Target, the tail terminator: MVELVVFPDVEAALVAYLKSRLTGVKVATKVPNPGGTNPPPIGKLVRVEAAGGSGRGLAMSKRLLIVQCWDTKSADAAALCERVAALVFAAQYDPAVPEIRGVTSVGEPASFPDPDTSLPRYQFSASLDVRGHITQ

Starting minibinder: MRVARSRAEEELRLILERIGIDPAYFIELARRKGLSSREAMRLANRAFEKAASDPEAFVRILERYGDEEMVRRAKRVLGLQ

Predicted structure:
Amino acid sequence: MVELVVFPDVEAALVAYLKSRLTGVKVATKVPNPGGTNPPPIGKLVRVEAAGGSGRGLAMSKRLLIVQCWDTKSADAAALCERVAALVFAAQYDPAVPEIRGVTSVGEPASFPDPDTSLPRYQFSASLDVRGHITQ
Amino acid sequence: MRVARSRAEEELRLILERIGIDPAYFIELARRKGLSSREAMRLANRAFEKAASDPEAFVRILERYGDEEMVRRAKRVLGLQ
Repeated sequence: MVELVVFPDVEAALVAYLKSRLTGVKVATKVPNPGGTNPPPIGKLVRVEAAGGSGRGLAMSKRLLIVQCWDTKSADAAALCERVAALVFAAQYDPAVPEIRGVTSVGEPASFPDPDTSLPRYQFSASLDVRGHITQ
Repeated sequence: MRVARSRAEEELRLILERIGIDPAYFIELARRKGLSSREAMRLANRAFEKAASDPEAFVRILERYGDEEMVRRAKRVLGLQ
């Protein structure tokens, strides 16, 4: 008999968690309408993007994520990014996100201004251990 | 169904919930006291590792890097003076 291990959508899980912890901040996996004639509203935005990972192991997967944080002023984007980095690290201790079993690294937030909008942007990478579940 | 490590992980999460410790806020407090982001995250790892196994050491870390409310709640929940 062969058991199927199914891994959760870690991007969706992290987005939901960050939305629950951040007020007045848009959290998404995609940046809305970049470069169009109707640019998206300016404000606090956090993007979570999968950057790869390994599905190795029987019930555990390592996932690399890139997390990007925008605001209208560079100092505000930096502060948001630091707060989001702490929240991502803390996810491993939050009972509301049981699928994230560990956060093995969180990179230092660094400035990467958005070339399309000129809005200030900071970003970091994070390595997460994600637990799969067995379907029967 | 539950293995010892999975049980220990759940126990830690419940202890932090009972005390009311927000790990992200603890990291913020540590940064305000001069630690870098990385140092604050490492400190949080070390501190929370002790919550079940060495509660007195855990409380000492909270006394140094946490706030008064955190310390008071931790002492109450963990049965310390």

All structures and binding effects here are computed predictions, not experimental measurements.

## I27Y+M41Y

What does I27Y+M41Y do in the binder's second and third helices? Predicted affinity falls sharply, and the pair is dropped. I27 rests against the target's A86 and F89, and M41 against its A85, F89 and V106. With both tyrosines, the binder cannot be placed reliably. The rings may crowd this nonpolar patch, though neither can be blamed alone.

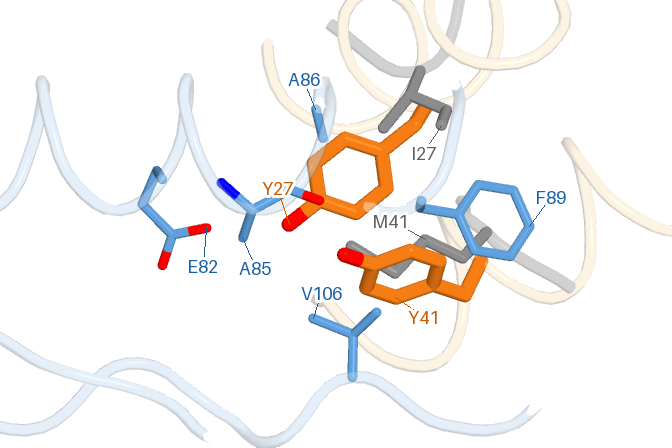
I27Y+M41Y is laid onto the earlier pose, with old side chains in gray, new ones in orange and target E82, A85, A86, F89 and V106 in blue. These views use one predicted model apiece and draw its polar contacts as dashes; the text follows the consensus of the predictions, so the two can differ.

## S6D+M41A

How does S6D+M41A fare? This candidate is expected to be a much weaker binder and is set aside. S6, in the binder's first helix, only grazes target R101, whereas M41 lies on the nonpolar patch. No dependable complex emerges after the change. Lost methionine packing is a plausible cause, but the substitutions are not separated here.

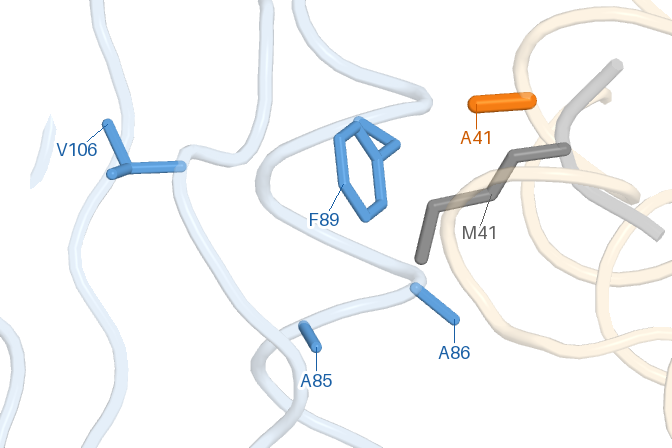
M41A is shown with target A85, A86, F89 and V106.

## S6N

What happens with S6N? Predicted affinity is about the same, so serine stays. Asparagine turns a glancing contact with target R101 into a hydrogen bond, which may be worth little more than the bonds to water it replaces.

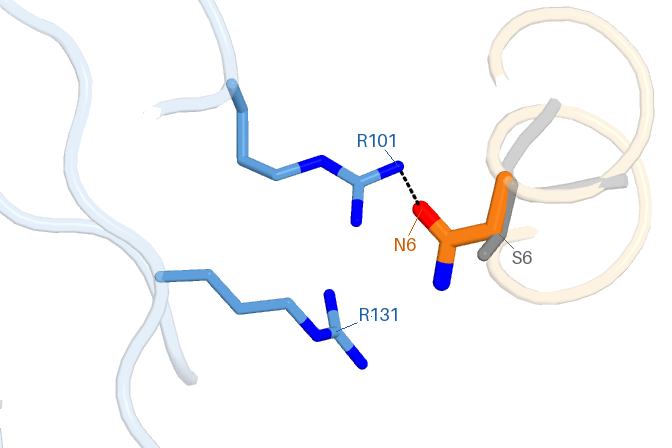
S6N is shown with target R101 and R131.

## S37E

How does the third helix take S37E? The substitution is predicted to destabilize the complex severely and is rejected. S37 hydrogen-bonds to target E82, while the glutamate version finds no convincing placement. Repulsion between the neighboring carboxylates is a likely reason.

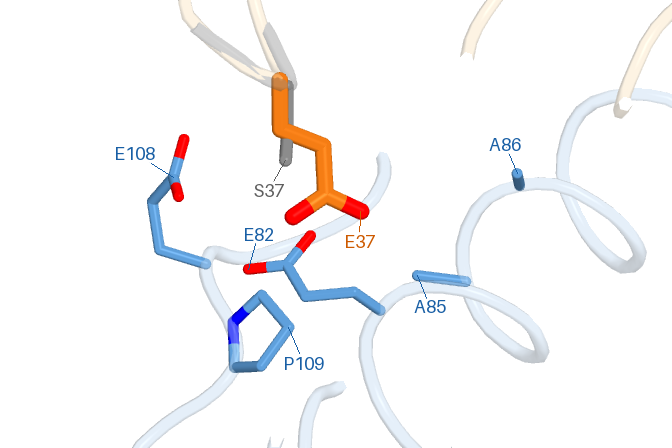
S37E is overlaid on the earlier pose near target E82, E108 and P109.

## L12A

What comes of L12A in the first helix? Predicted affinity rises, making this the best design so far. L12 leans on target Y93, and alanine has no lasting contact with the target. The contacts do not explain the gain, although a smaller residue might let its neighbors settle around the ring.

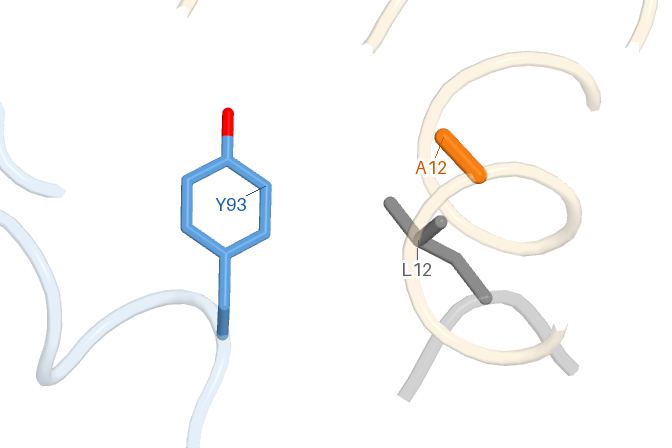
L12A appears beside target Y93.

## D22Y

With A12 carried forward, what does D22Y do? The predicted effect is strongly negative, so aspartate remains. D22, in the loop between the binder's first two helices, forms a salt bridge with target R21. Tyrosine leaves the binding arrangement uncertain, perhaps because it removes that charge and adds bulk.

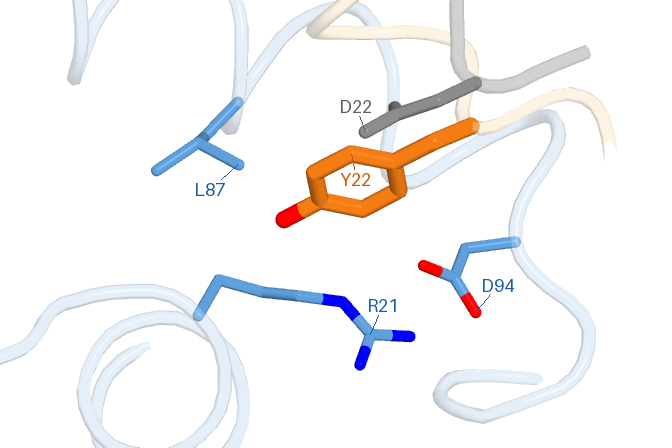
D22Y is shown with target R21, L87 and D94.

## M41A

What about M41A alone? Predicted affinity is far lower, and methionine is kept. M41 reaches the target's A85, F89 and V106, but with alanine there is no trustworthy bound structure. A methyl group is probably too short to cover this hydrophobic surface.

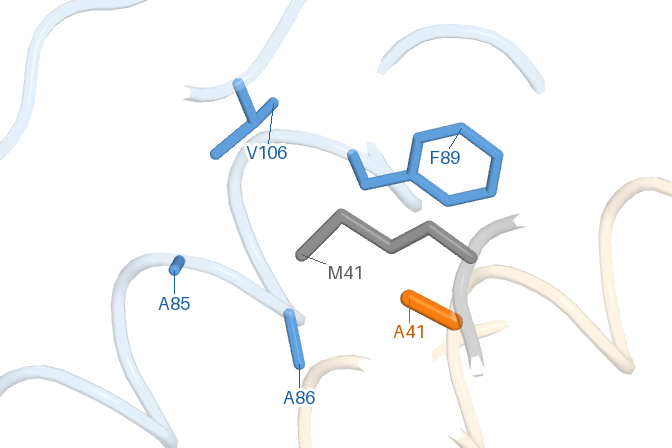
M41A appears with target A85, A86, F89 and V106.

## R38Y

How does R38Y in the third helix compare? Predicted affinity hardly moves, and arginine stays. Both residues hydrogen-bond to target E108 through the binder's backbone, which may be why the side chain matters little in this exchange.

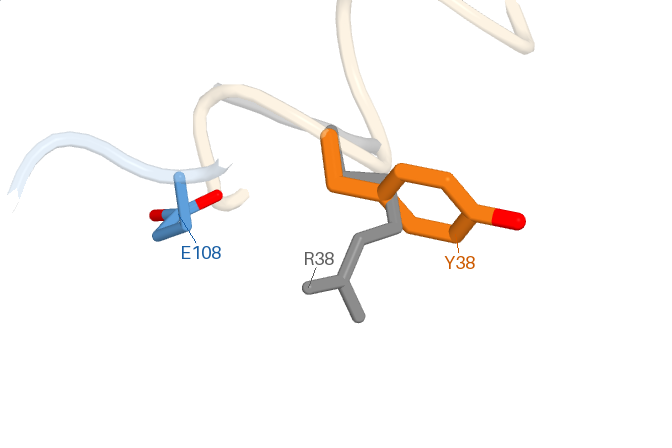
R38Y is drawn beside target E108.

## R5E

What follows from reversing a charge in the first helix with R5E? The candidate is expected to be a weaker binder and is not retained. R5 hydrogen-bonds to the backbone of target Q92 and lies against target R101 despite their like charges. Glutamate keeps neither contact, and a new salt bridge from binder R38 to target E108 apparently fails to compensate. Arginine's reach and hydrogen-bond donors may count for more here than charge matching.

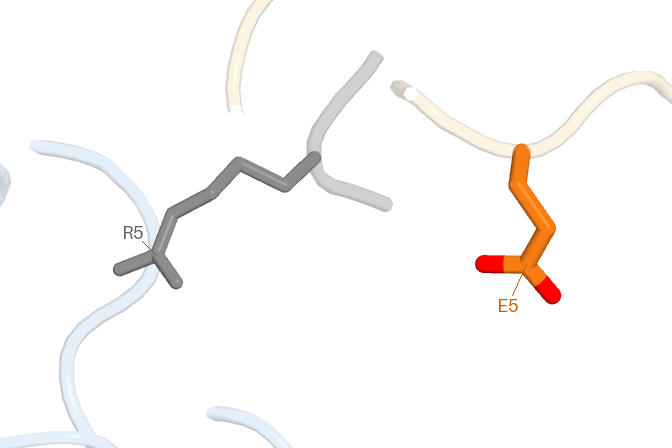
R5E is shown with the old binder laid onto the new pose and no target residue close enough to draw.

## S37L

What does S37L bring? It is predicted to stabilize the complex and joins L12A in the best design so far. Serine's hydrogen bond to target E82 gives way to leucine packing against target E82 and P109. Binder R31 stops resting on E82, and binder R38 loses its backbone bond to target E108. Even glutamate has a nonpolar stem, and covering it along with the proline ring may outweigh those losses.

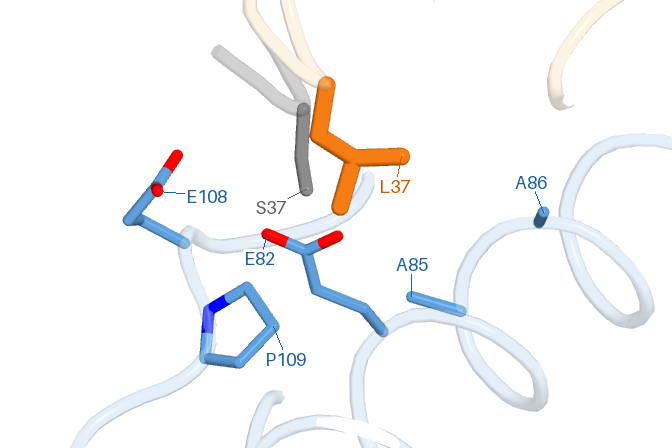
S37L is shown with target E82, A85, A86, E108 and P109.

## E9I

How does the first helix respond to E9I? Predicted affinity is higher, and isoleucine is carried forward. E9 pairs with target R101 in the starting design but has no persistent partner by this stage. I9 settles against target Y93, as does binder A12, and binder R13 gains a hydrogen bond to the backbone of target V97. Better burial of the tyrosine ring seems to outweigh the contacts that the binder's second helix loses with target A86 and L87.

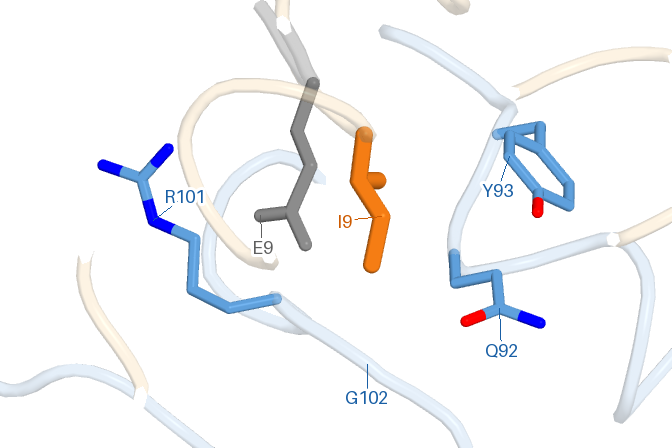
E9I appears with target Q92, Y93, R101 and G102.

## F48I

What is the effect of F48I in the third helix? Predicted affinity is essentially unchanged, so phenylalanine stays. Either side chain touches target Y93, and with isoleucine the binder's second helix regains contact with target A86 and L87. This position appears to accept a nonpolar side chain with or without a ring.

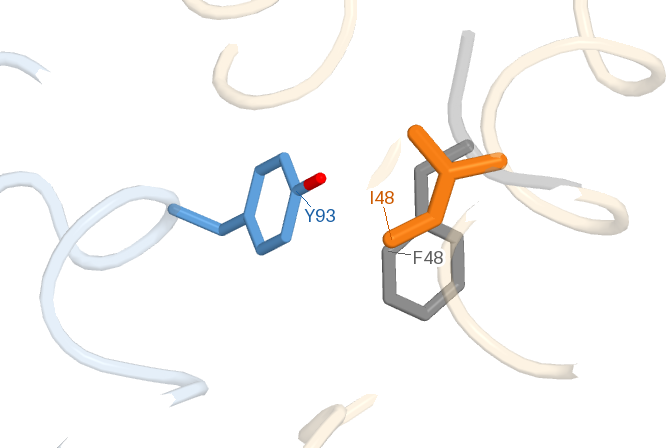
F48I is drawn beside target Y93.

## V3R+A52V

What does V3R+A52V do in the first and third helices? The predicted effect is positive, and both substitutions enter the best design so far. Neither position holds a steady contact with the target before or after. Elsewhere, binder I9 now meets target Q92, and binder R13 lies against target D94. The benefit may be indirect, and it cannot be assigned to either substitution.

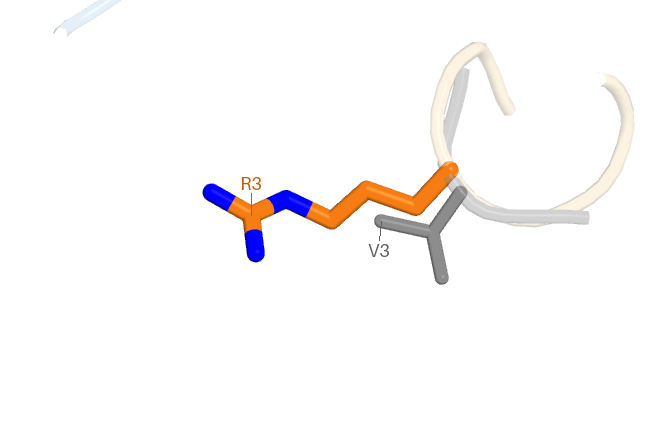
V3R is shown with no target residue near enough to draw.

## L37V

How does L37V compare? Predicted affinity holds about level, and leucine is retained. Valine still touches target E82 but no longer reaches target P109, while contacts shift around binder R13 and P23. The proline contact therefore looks dispensable when a nonpolar residue remains against E82.

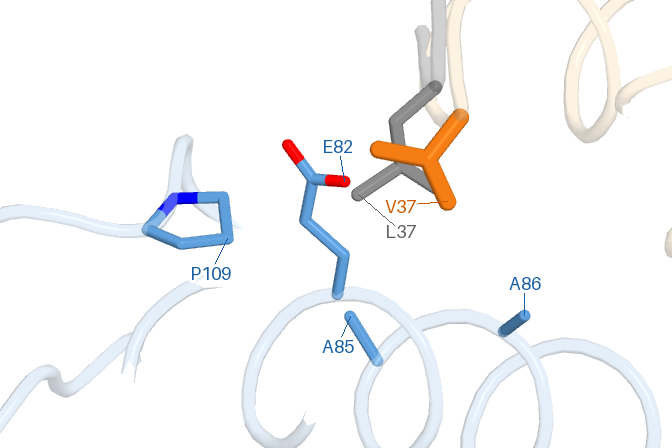
L37V is shown with target E82, A85, A86 and P109.

## P23E+R38E

What happens with P23E+R38E? Predicted affinity falls steeply, and neither is kept. P23, in the binder's second helix, nestles against target A90 and Y93, while binder R38 now forms a salt bridge with target E108. The candidate has no reliable docked arrangement. Charge on a nonpolar surface and repulsion from E108 could each contribute.

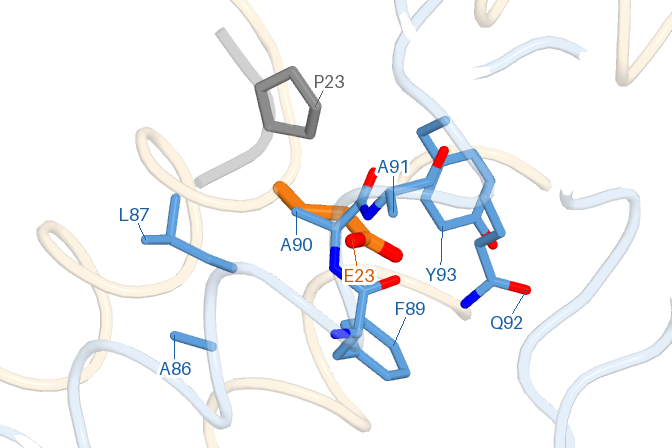
P23E is laid onto the earlier pose among target residues including F89, A90 and Y93.

## I9E+R38E

Where does I9E+R38E leave the design? It is expected to be a far weaker binder and is discarded. Binder position 9 trades packing with target Q92 and Y93 for a faint touch on target R101, and position 38 only brushes its former salt-bridge partner, target E108. Binder A12 also loses target Y93. The result fits the earlier preference for I9, though the share due to R38E is unknown.

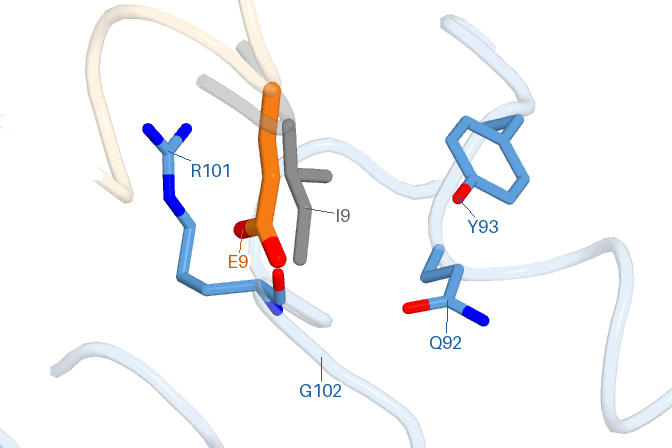
I9E appears with target Q92, Y93, R101 and G102.

## M41A in the current design

What does M41A do alongside the substitutions now in place? Predicted affinity is lower, so methionine stays. Alanine keeps contact with target F89 but loses target V106, and the binder's first helix gives up packing against target D94 and P95. The penalty is milder than before, possibly because the rest of the interface now holds the binder in position.

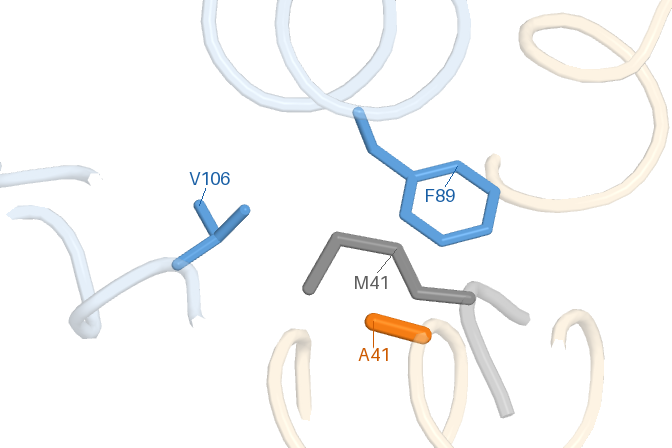
M41A is drawn with target F89 and V106.

## M41Y

And what of M41Y by itself? It is predicted to destabilize the complex and is not adopted. Tyrosine touches target F89 and V106 just as methionine does, so the contacts alone do not explain the loss. A flexible chain may fit this surface better than a rigid ring with a polar tip.

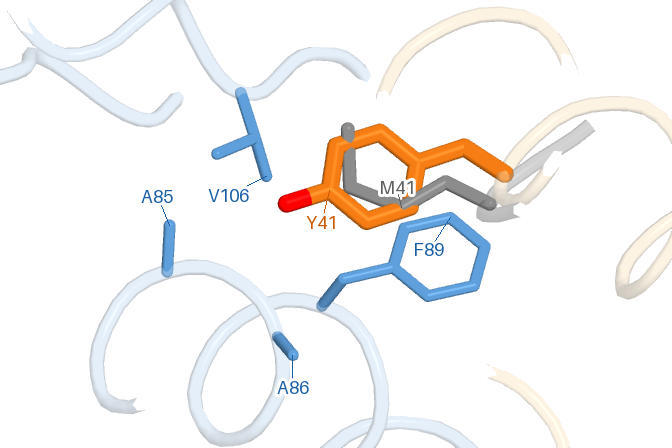
M41Y is shown with target A85, A86, F89 and V106.

## The resulting design and the target's preferences

The best design overall carries V3R+E9I+L12A+S37L+A52V and is expected to be a much stronger binder than the start.

Its sequence: MRRARSRAIEEARLILERIGIDPAYFIELARRKGLSLREAMRLANRAFEKAVSDPEAFVRILERYGDEEMVRRAKRVLGLQ

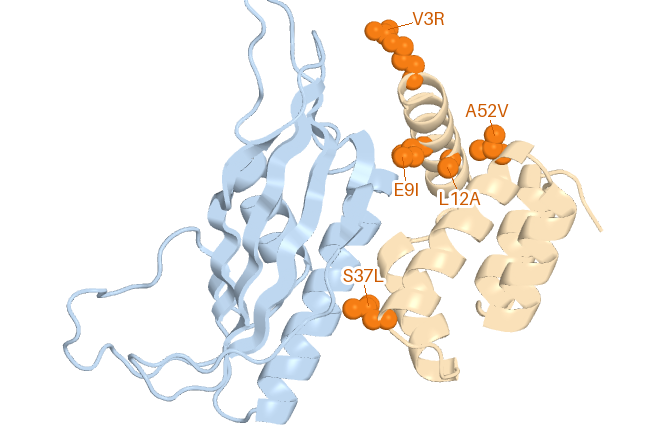
The final complex shows the target in pale blue and the binder in pale orange, with side chains that differ from the start as orange spheres.

The predictions favor a binder that surrounds target Y93 with nonpolar side chains, here I9, A12, L16, P23 and F48, with binder N45 adding a hydrogen bond. Isoleucine is preferred to glutamate at position 9 and alanine to leucine at 12, while 48 accepts phenylalanine or isoleucine. On the adjoining patch, binder I27 and M41 cover target F89, and methionine, which also reaches target V106, does better than alanine or tyrosine. Binder position 37 favors leucine or valine against target E82.

Polar contacts frame this modelled core. Binder R13 hydrogen-bonds to the target backbone at A91, Q92, V97 and I100, and binder E10, D22, R31 and R38 form salt bridges with target R101, R21, E82 and E108, respectively. Of these, the single substitutions support keeping D22, whereas position 38 tolerates tyrosine in an earlier design.

The predictions argue against glutamate at binder positions 5, 9 and 37, tyrosine at 22, and alanine or tyrosine at 41. Glutamate at 23 or 38 also calls for caution, though that evidence comes only from paired substitutions.